We started from a minibinder of 71 residues, modelled with its second and third helices lying against the ELMO domain of bovine ELMO domain-containing protein 1. Nothing here was measured: every structure and every effect on binding was predicted.

The target sequence was: QHEEMLLKLWKFLKPNTPLESRISKQWCEIGFQGDDPKTDFRGMGLLGLYNLQYFAERDAAAAQQVLSDSLHPKCSKFSKAEWEKKRMDKAIGYSFAIVGINITDLAYNLLVSGALKTHFYNIAPEAPTLSHFQQTFCYLMHEFHKFWIEEDPMDIMEFNRVREKFRKRIIKQL

The starting design was: SSPAEEAEEAAGIARGRAIAEEIRRKGGPISEDPNPEEDLALLTEAFDIAFRYDDIELLELVLEVRLARLQ

Structure prediction before any mutation:
Amino acid sequence: QHEEMLLKLWKFLKPNTPLESRISKQWCEIGFQGDDPKTDFRGMGLLGLYNLQYFAERDAAAAQQVLSDSLHPKCSKFSKAEWEKKRMDKAIGYSFAIVGINITDLAYNLLVSGALKTHFYNIAPEAPTLSHFQQTFCYLMHEFHKFWIEEDPMDIMEFNRVREKFRKRIIKQL
Amino acid sequence: SSPAEEAEEAAGIARGRAIAEEIRRKGGPISEDPNPEEDLALLTEAFDIAFRYDDIELLELVLEVRLARLQ
């Protein structure tokens, strides 16, 4: 089950780049930290992969754009020389897969707290389904990406600060 | 993984499914259950089982039950 979802995730995000093997350094190209993506799904494990695969399949163009932007962020706070140094260190982007895991955690906690009740009433008047939960994930993934660009952080070390600010904004909007 | 770990996993998954199906059978909003806090705690346990053993079918079942009884 995990392998099928991982292979689909790769195929939709990187349709022109064959995966060499299920255990491969290529996984870092979509934000996993090691050769085996299963080690990166601790805590939100299967649910994170479930949501990421859905996002990539439902709107491959949007997912590919988010991935591309996450690897090559624009930061107006750096001179060109600082940009070259930061790009060489690969310190200024965020990890697509790790953000997906974090957004999954947010979506799940909103569900169990009841914060999504009004939202689901509005978009699924008869009964909410698994796809409605996954669509909420996709919305949050898009909104976090836009929020990251808006915040224009100095580097990835600001991730926890930006994530918490985003969480508070989302809670106010619900 | 060892045969003992596989048996523990299978028993855990079976418990998670039993929990979810029992709560689904009650129907209606979970707030109308005789002991809704107990039922929410049980669904959380089933969800944690799905995470622990990476069982997609159990994860889907628990989410479906949670969504079906949200209202």

The binder's third helix supplied most of the interface. At one end, its Ile56 and Leu59 covered a patch that included target Leu46, Leu47 and Tyr50, and its Glu60 hydrogen-bonded to that tyrosine. Further along, binder Leu63, Glu64 and Leu67 gathered around target Leu130, Arg66 lay against target Leu111 and Val112, and Leu70 met target Lys117 and Phe120. From the second helix, Phe47 reached target Leu47 and Tyr108, while Phe51 rested on target Met44 and Leu47. Each round mutated the best binder so far, which we call the baseline, and was judged against it.

Round one tried p.Glu57His, and the result was expected to be a weaker binder. Glu57, on the third helix, had only grazed target Gln1, yet with histidine the binder could not be placed reliably. Losing a negative charge may have mattered, but so faint a contact did not explain the outcome.

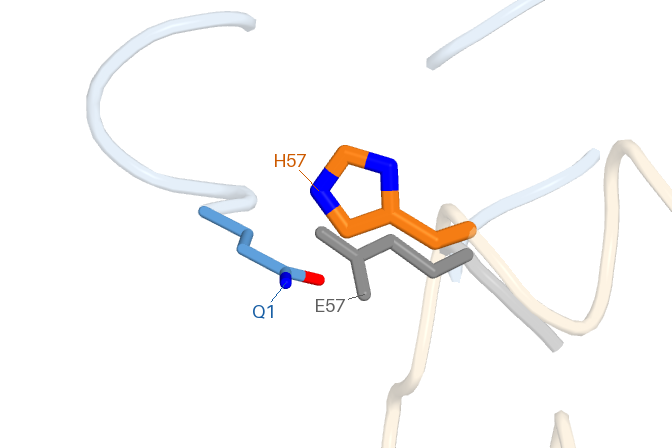
The p.Glu57His mutation beside target Gln1, with the old side chain in gray, the new one in orange and the target in blue. Dashes in these pictures mark polar contacts in a single prediction; only those that persist from model to model count as bonds in the text.

In round two, p.Leu67Asp was also expected to weaken binding. Leu67, on the third helix, had nestled among target Phe120, Pro128, Thr129 and Leu130, and the mutant's position was uncertain. A short, charged side chain was probably a poor match for that largely nonpolar surface.

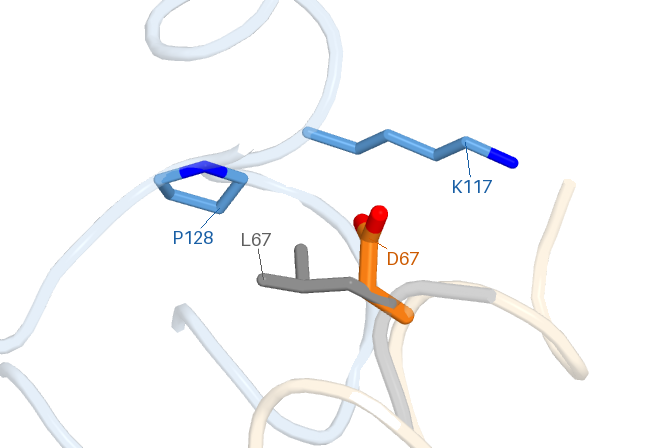
The p.Leu67Asp mutation with target Lys117 and Pro128, the old binder superimposed on the new pose.

Round three combined p.Asp33Ser, p.Leu40Asn and p.Ile56Glu, and predicted binding stayed about the same, so none was kept. Loop position 33 had no steady contact either way, and Asn40 on the second helix merely brushed target Val112. Ile56 had touched target Gln1, Met5, Leu46 and Tyr50, whereas glutamate kept only Gln1 and hydrogen-bonded to it. That polar contact may have offset some of the lost packing.

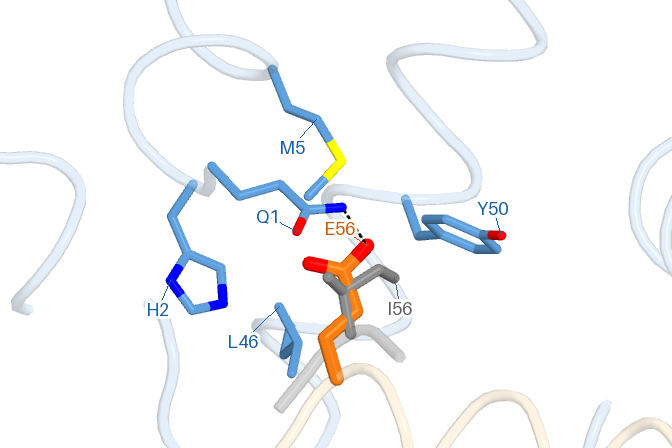
The p.Ile56Glu mutation with target Gln1, His2, Met5, Leu46 and Tyr50.

Round four introduced p.Leu40Lys, which was expected to give a stronger binder and became the baseline. Neither side chain made steady contact with the target, so any benefit was presumably indirect. Elsewhere, binder Asp54 gained a hydrogen bond to target His2 and binder Leu70 reached target Leu111, while binder Arg66 lost its bond to the backbone of target Val112.

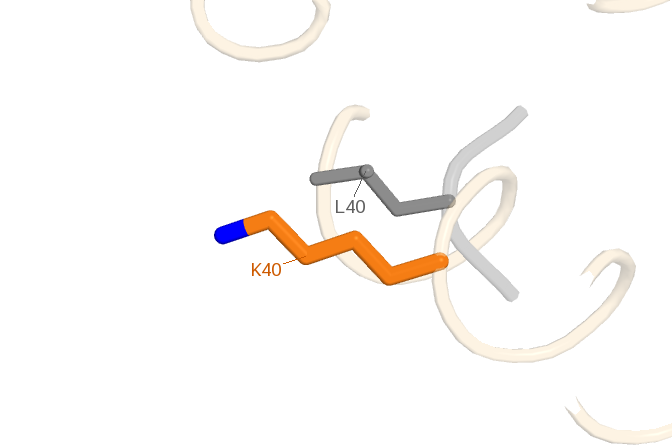
The p.Leu40Lys mutation, with no target residue near enough to draw.

With p.Ala14Glu in round five, the design was expected to bind about as well as before, and the baseline stood. This first-helix position had no lasting contact with the target as alanine or glutamate, which probably explained why the added charge mattered so little.

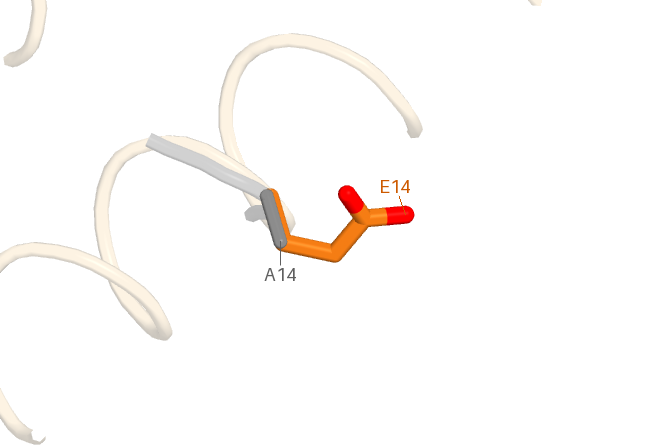
The p.Ala14Glu mutation, with no target residue within drawing range.

Round six made p.Leu70Ala, and a far weaker binder was expected. Near the end of the third helix, Leu70 had leaned on target Leu111, Lys117 and Phe120. With alanine, no dependable arrangement of the complex emerged. A methyl group was probably too small to cover that patch.

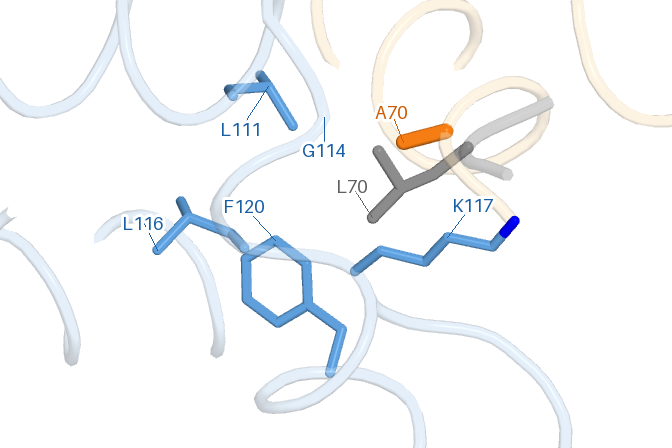
The p.Leu70Ala mutation with target Leu111, Gly114, Leu116, Lys117 and Phe120.

In round seven, p.Thr44Val left expected binding essentially unchanged and was set aside. Threonine, on the second helix, had no steady target partner, and the similarly sized valine only skimmed target Tyr108. Contacts elsewhere shifted both ways: binder Phe47, for example, gained target Val112 but lost Met44 and Leu47.

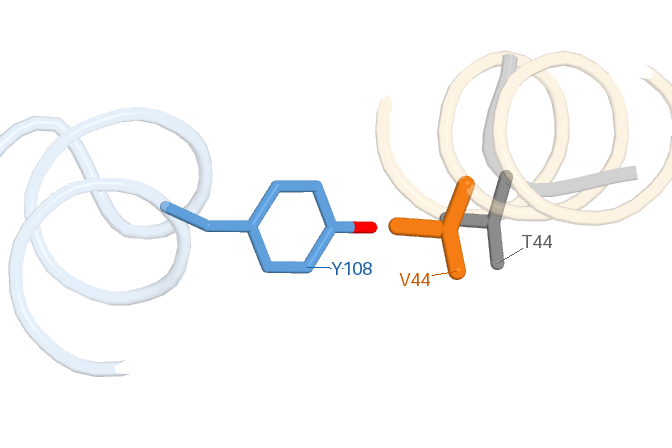
The p.Thr44Val mutation beside target Tyr108.

Round eight tested p.Leu59Arg, which was expected to make a much weaker binder. Leu59, on the third helix, had sat against target Leu46 and Leu47, and the arginine design found no convincing placement. Pressing a long, charged side chain onto two leucines probably cost both fit and favorable contact with water.

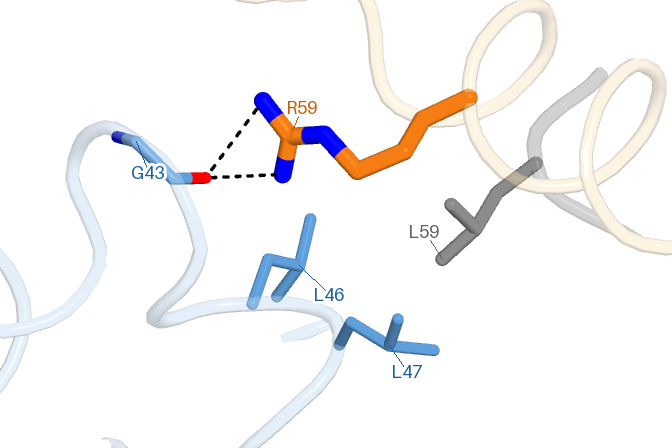
The p.Leu59Arg mutation with target Gly43, Leu46 and Leu47.

Round nine brought p.Asp54Ser, and the binder was expected to be weaker. In the loop between the second and third helices, both aspartate and serine touched target His2 and hydrogen-bonded to it. The local contacts therefore offered no explanation, although the negative charge was gone and binder Arg66 lost touch with target Leu111.

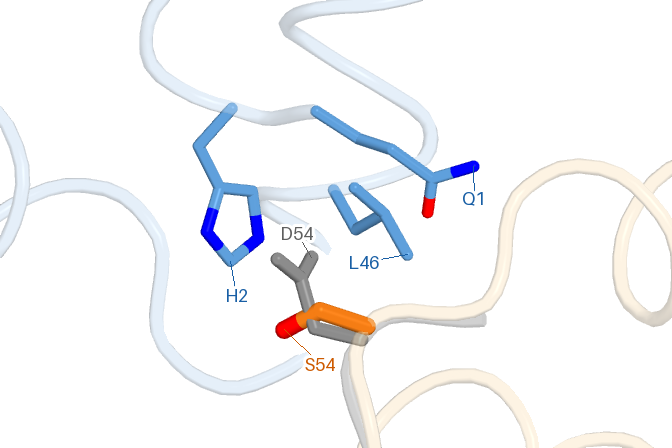
The p.Asp54Ser mutation with target Gln1, His2 and Leu46.

Round ten joined p.Asp54His, p.Ile56Tyr and p.Leu70Lys, and the combination was expected to bind far more weakly. In the baseline, Asp54 had bonded to target His2, Ile56 had covered the patch around target Leu46, and Leu70 the one around target Phe120. The mutant's placement was too uncertain to define new contacts. Losing Leu70 was a plausible cause, given round six, but the blame could not be assigned to one mutation.

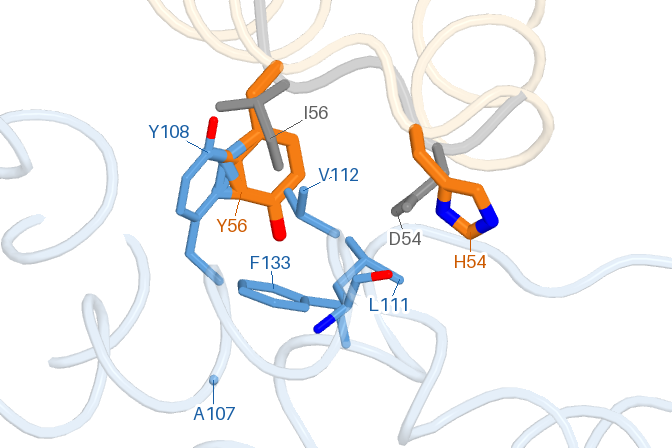
The p.Ile56Tyr and p.Asp54His mutations with target Ala107, Tyr108, Leu111, Val112 and Phe133, the old binder superimposed on the new pose.

Round eleven joined p.Phe51Asp, p.Arg52Lys and p.Ile56Leu, and this design was expected to be a far stronger binder. All three entered the baseline. Phe51 had lain across target Gly43, Met44, Leu46 and Leu47, whereas aspartate hydrogen-bonded to the backbone of target Gly45 and Leu46. Those residues sat at the start of a helix, where free backbone NH groups typically welcome a carboxylate. Position 52 had no steady contact before or after, and Leu56 kept target Gln1 and Tyr50 while giving up Met5 and Leu46. The aspartate's bonds offered an appealing explanation, but no variant isolated their contribution.

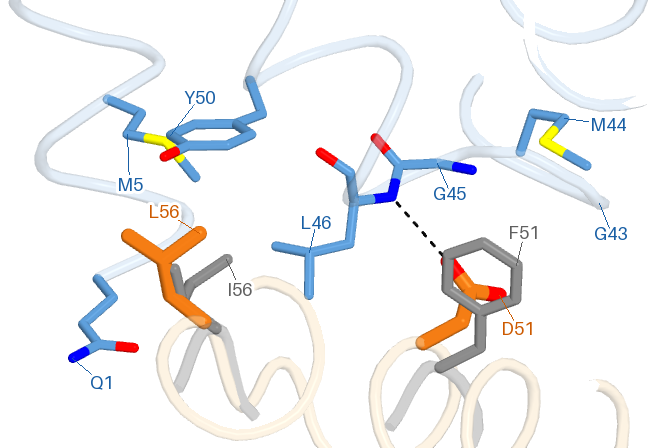
The p.Phe51Asp and p.Ile56Leu mutations with target Gln1, Met5, Gly43, Met44, Gly45, Leu46 and Tyr50.

In round twelve, p.Asp54Gln was expected to give a comparable binder and was not retained. Both side chains rested against target His2. Asp54 had already lost its hydrogen bond to that histidine in the previous round, so perhaps little now depended on it.

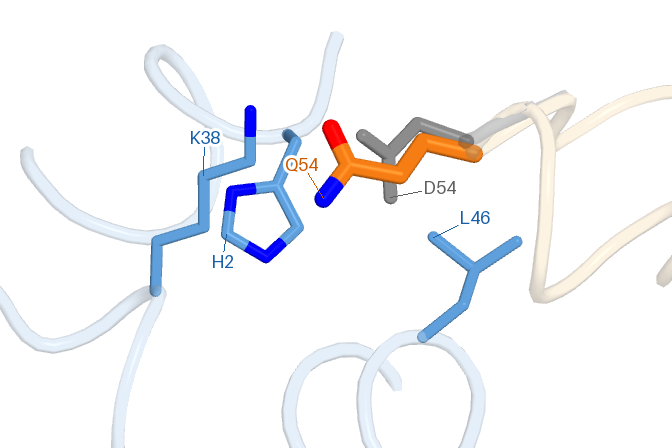
The p.Asp54Gln mutation with target His2, Lys38 and Leu46.

Round thirteen tried p.Phe47Gln, for which weaker binding was expected. The ring had spanned target Met44, Leu47 and Tyr108, and glutamine held on to Tyr108 alone. Binder Asp51 also lost its bond to the backbone of target Gly45. New contacts elsewhere apparently did not make up for a broad nonpolar side chain here.

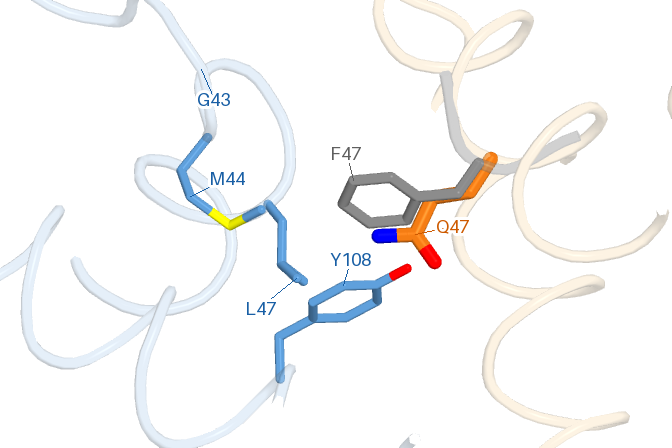
The p.Phe47Gln mutation with target Gly43, Met44, Leu47 and Tyr108.

After p.Asp55Lys in round fourteen, the binder was expected to be neither stronger nor weaker, and aspartate stayed. Either residue at this loop position made only glancing contact with target Gln1 and Leu46, which was probably why even a charge reversal was tolerated.

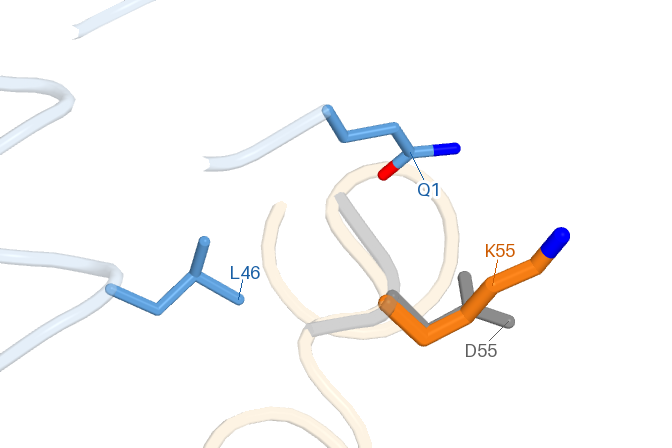
The p.Asp55Lys mutation beside target Gln1 and Leu46.

Round fifteen made p.Leu63Ile, with no real change in expected binding, so leucine remained. In the middle of the third helix, isoleucine kept target Tyr108 and Leu130 and traded target Leu47 for Phe133. One nonpolar contact seemed to stand in for another.

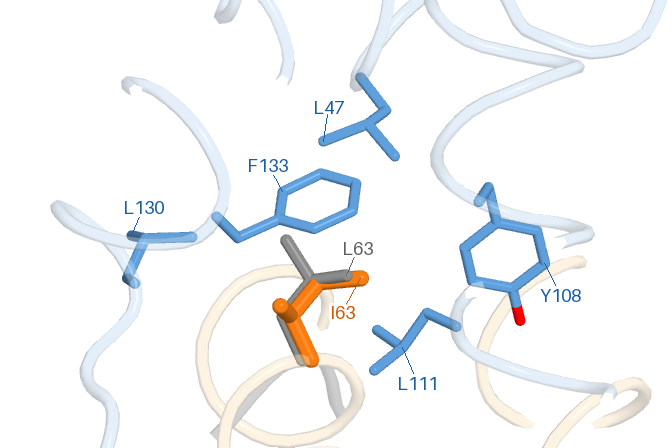
The p.Leu63Ile mutation with target Leu47, Tyr108, Leu111, Leu130 and Phe133.

In round sixteen, p.Arg66Trp was expected to yield a slightly stronger binder and was carried forward. Like arginine, tryptophan hydrogen-bonded to target Tyr108 and lay against Tyr108, Leu111 and Val112. Its ring may have suited those nonpolar neighbors a little better. Binder Leu59 also picked up target Tyr50, and binder Leu70 reached target Gly114.

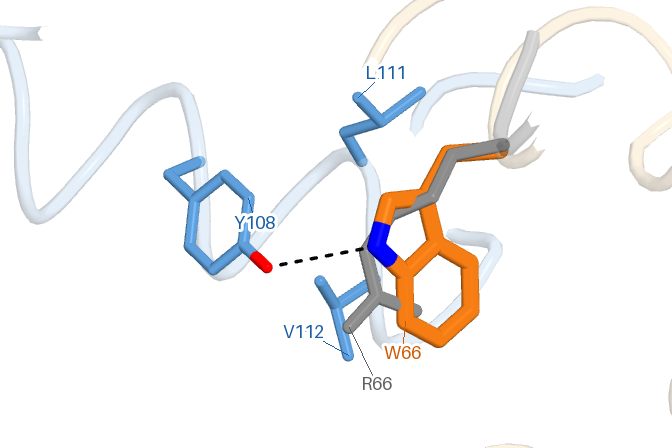
The p.Arg66Trp mutation with target Tyr108, Leu111 and Val112.

Round seventeen combined p.Ser31Glu, p.Asp54Gly and p.Trp66Arg, and a binder of similar strength was expected, leaving the baseline in place. Loop position 31 had no steady contact in either form, and Gly54 only skirted target Gln1, His2 and Leu46, where aspartate had rested on His2. Arginine made the same contacts as tryptophan. This fitted a small preference at most at position 66, although the accompanying mutations could have masked its effect.

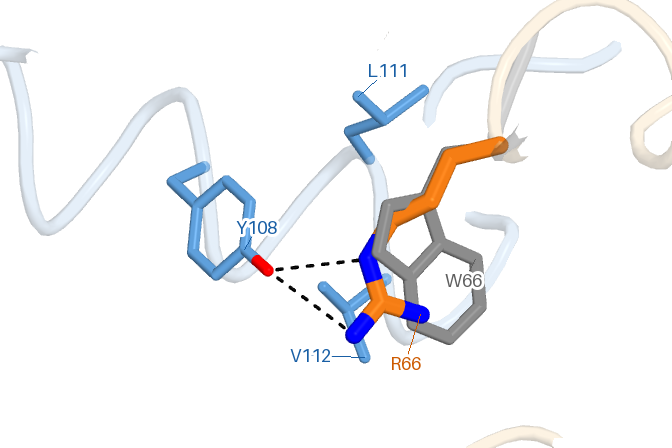
The p.Trp66Arg mutation with target Tyr108, Leu111 and Val112.

The best design overall came from round sixteen and carried p.Leu40Lys, p.Phe51Asp, p.Arg52Lys, p.Ile56Leu and p.Arg66Trp. It was expected to be a far stronger binder than the start, and its interface was predicted with confidence.

Its sequence was: SSPAEEAEEAAGIARGRAIAEEIRRKGGPISEDPNPEEDKALLTEAFDIADKYDDLELLELVLEVWLARLQ

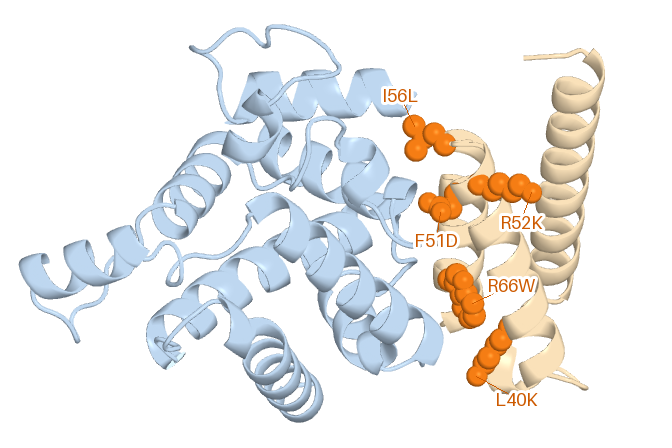
The whole final complex, with the target in pale blue, the binder in pale orange and side chains differing from the start as orange spheres.

So what did this target want? The predictions favored a nonpolar stripe along the binder's third helix: Leu59 against target Leu46 and Leu47, leucine or isoleucine at 63 against target Leu130, and Leu67 and Leu70 around target Phe120, supported by Phe47 from the second helix. Among polar contacts, they favored Asp51 facing the backbone of target Gly45 and Leu46, at least in company with binder Lys52 and Leu56. Binder Glu60 bonded to target Tyr50 but was never varied. Position 66 suited a large side chain able both to pack and to hydrogen-bond, with tryptophan narrowly ahead, and lysine was preferred to leucine at 40 without a direct contact to explain it.

The predictions disfavored aspartate at 67, arginine at 59, alanine at 70 and glutamine at 47, which argued for keeping those binder positions bulky and nonpolar. They also disfavored histidine at 57 and, in the one background tested, serine at 54, for reasons the contacts left open.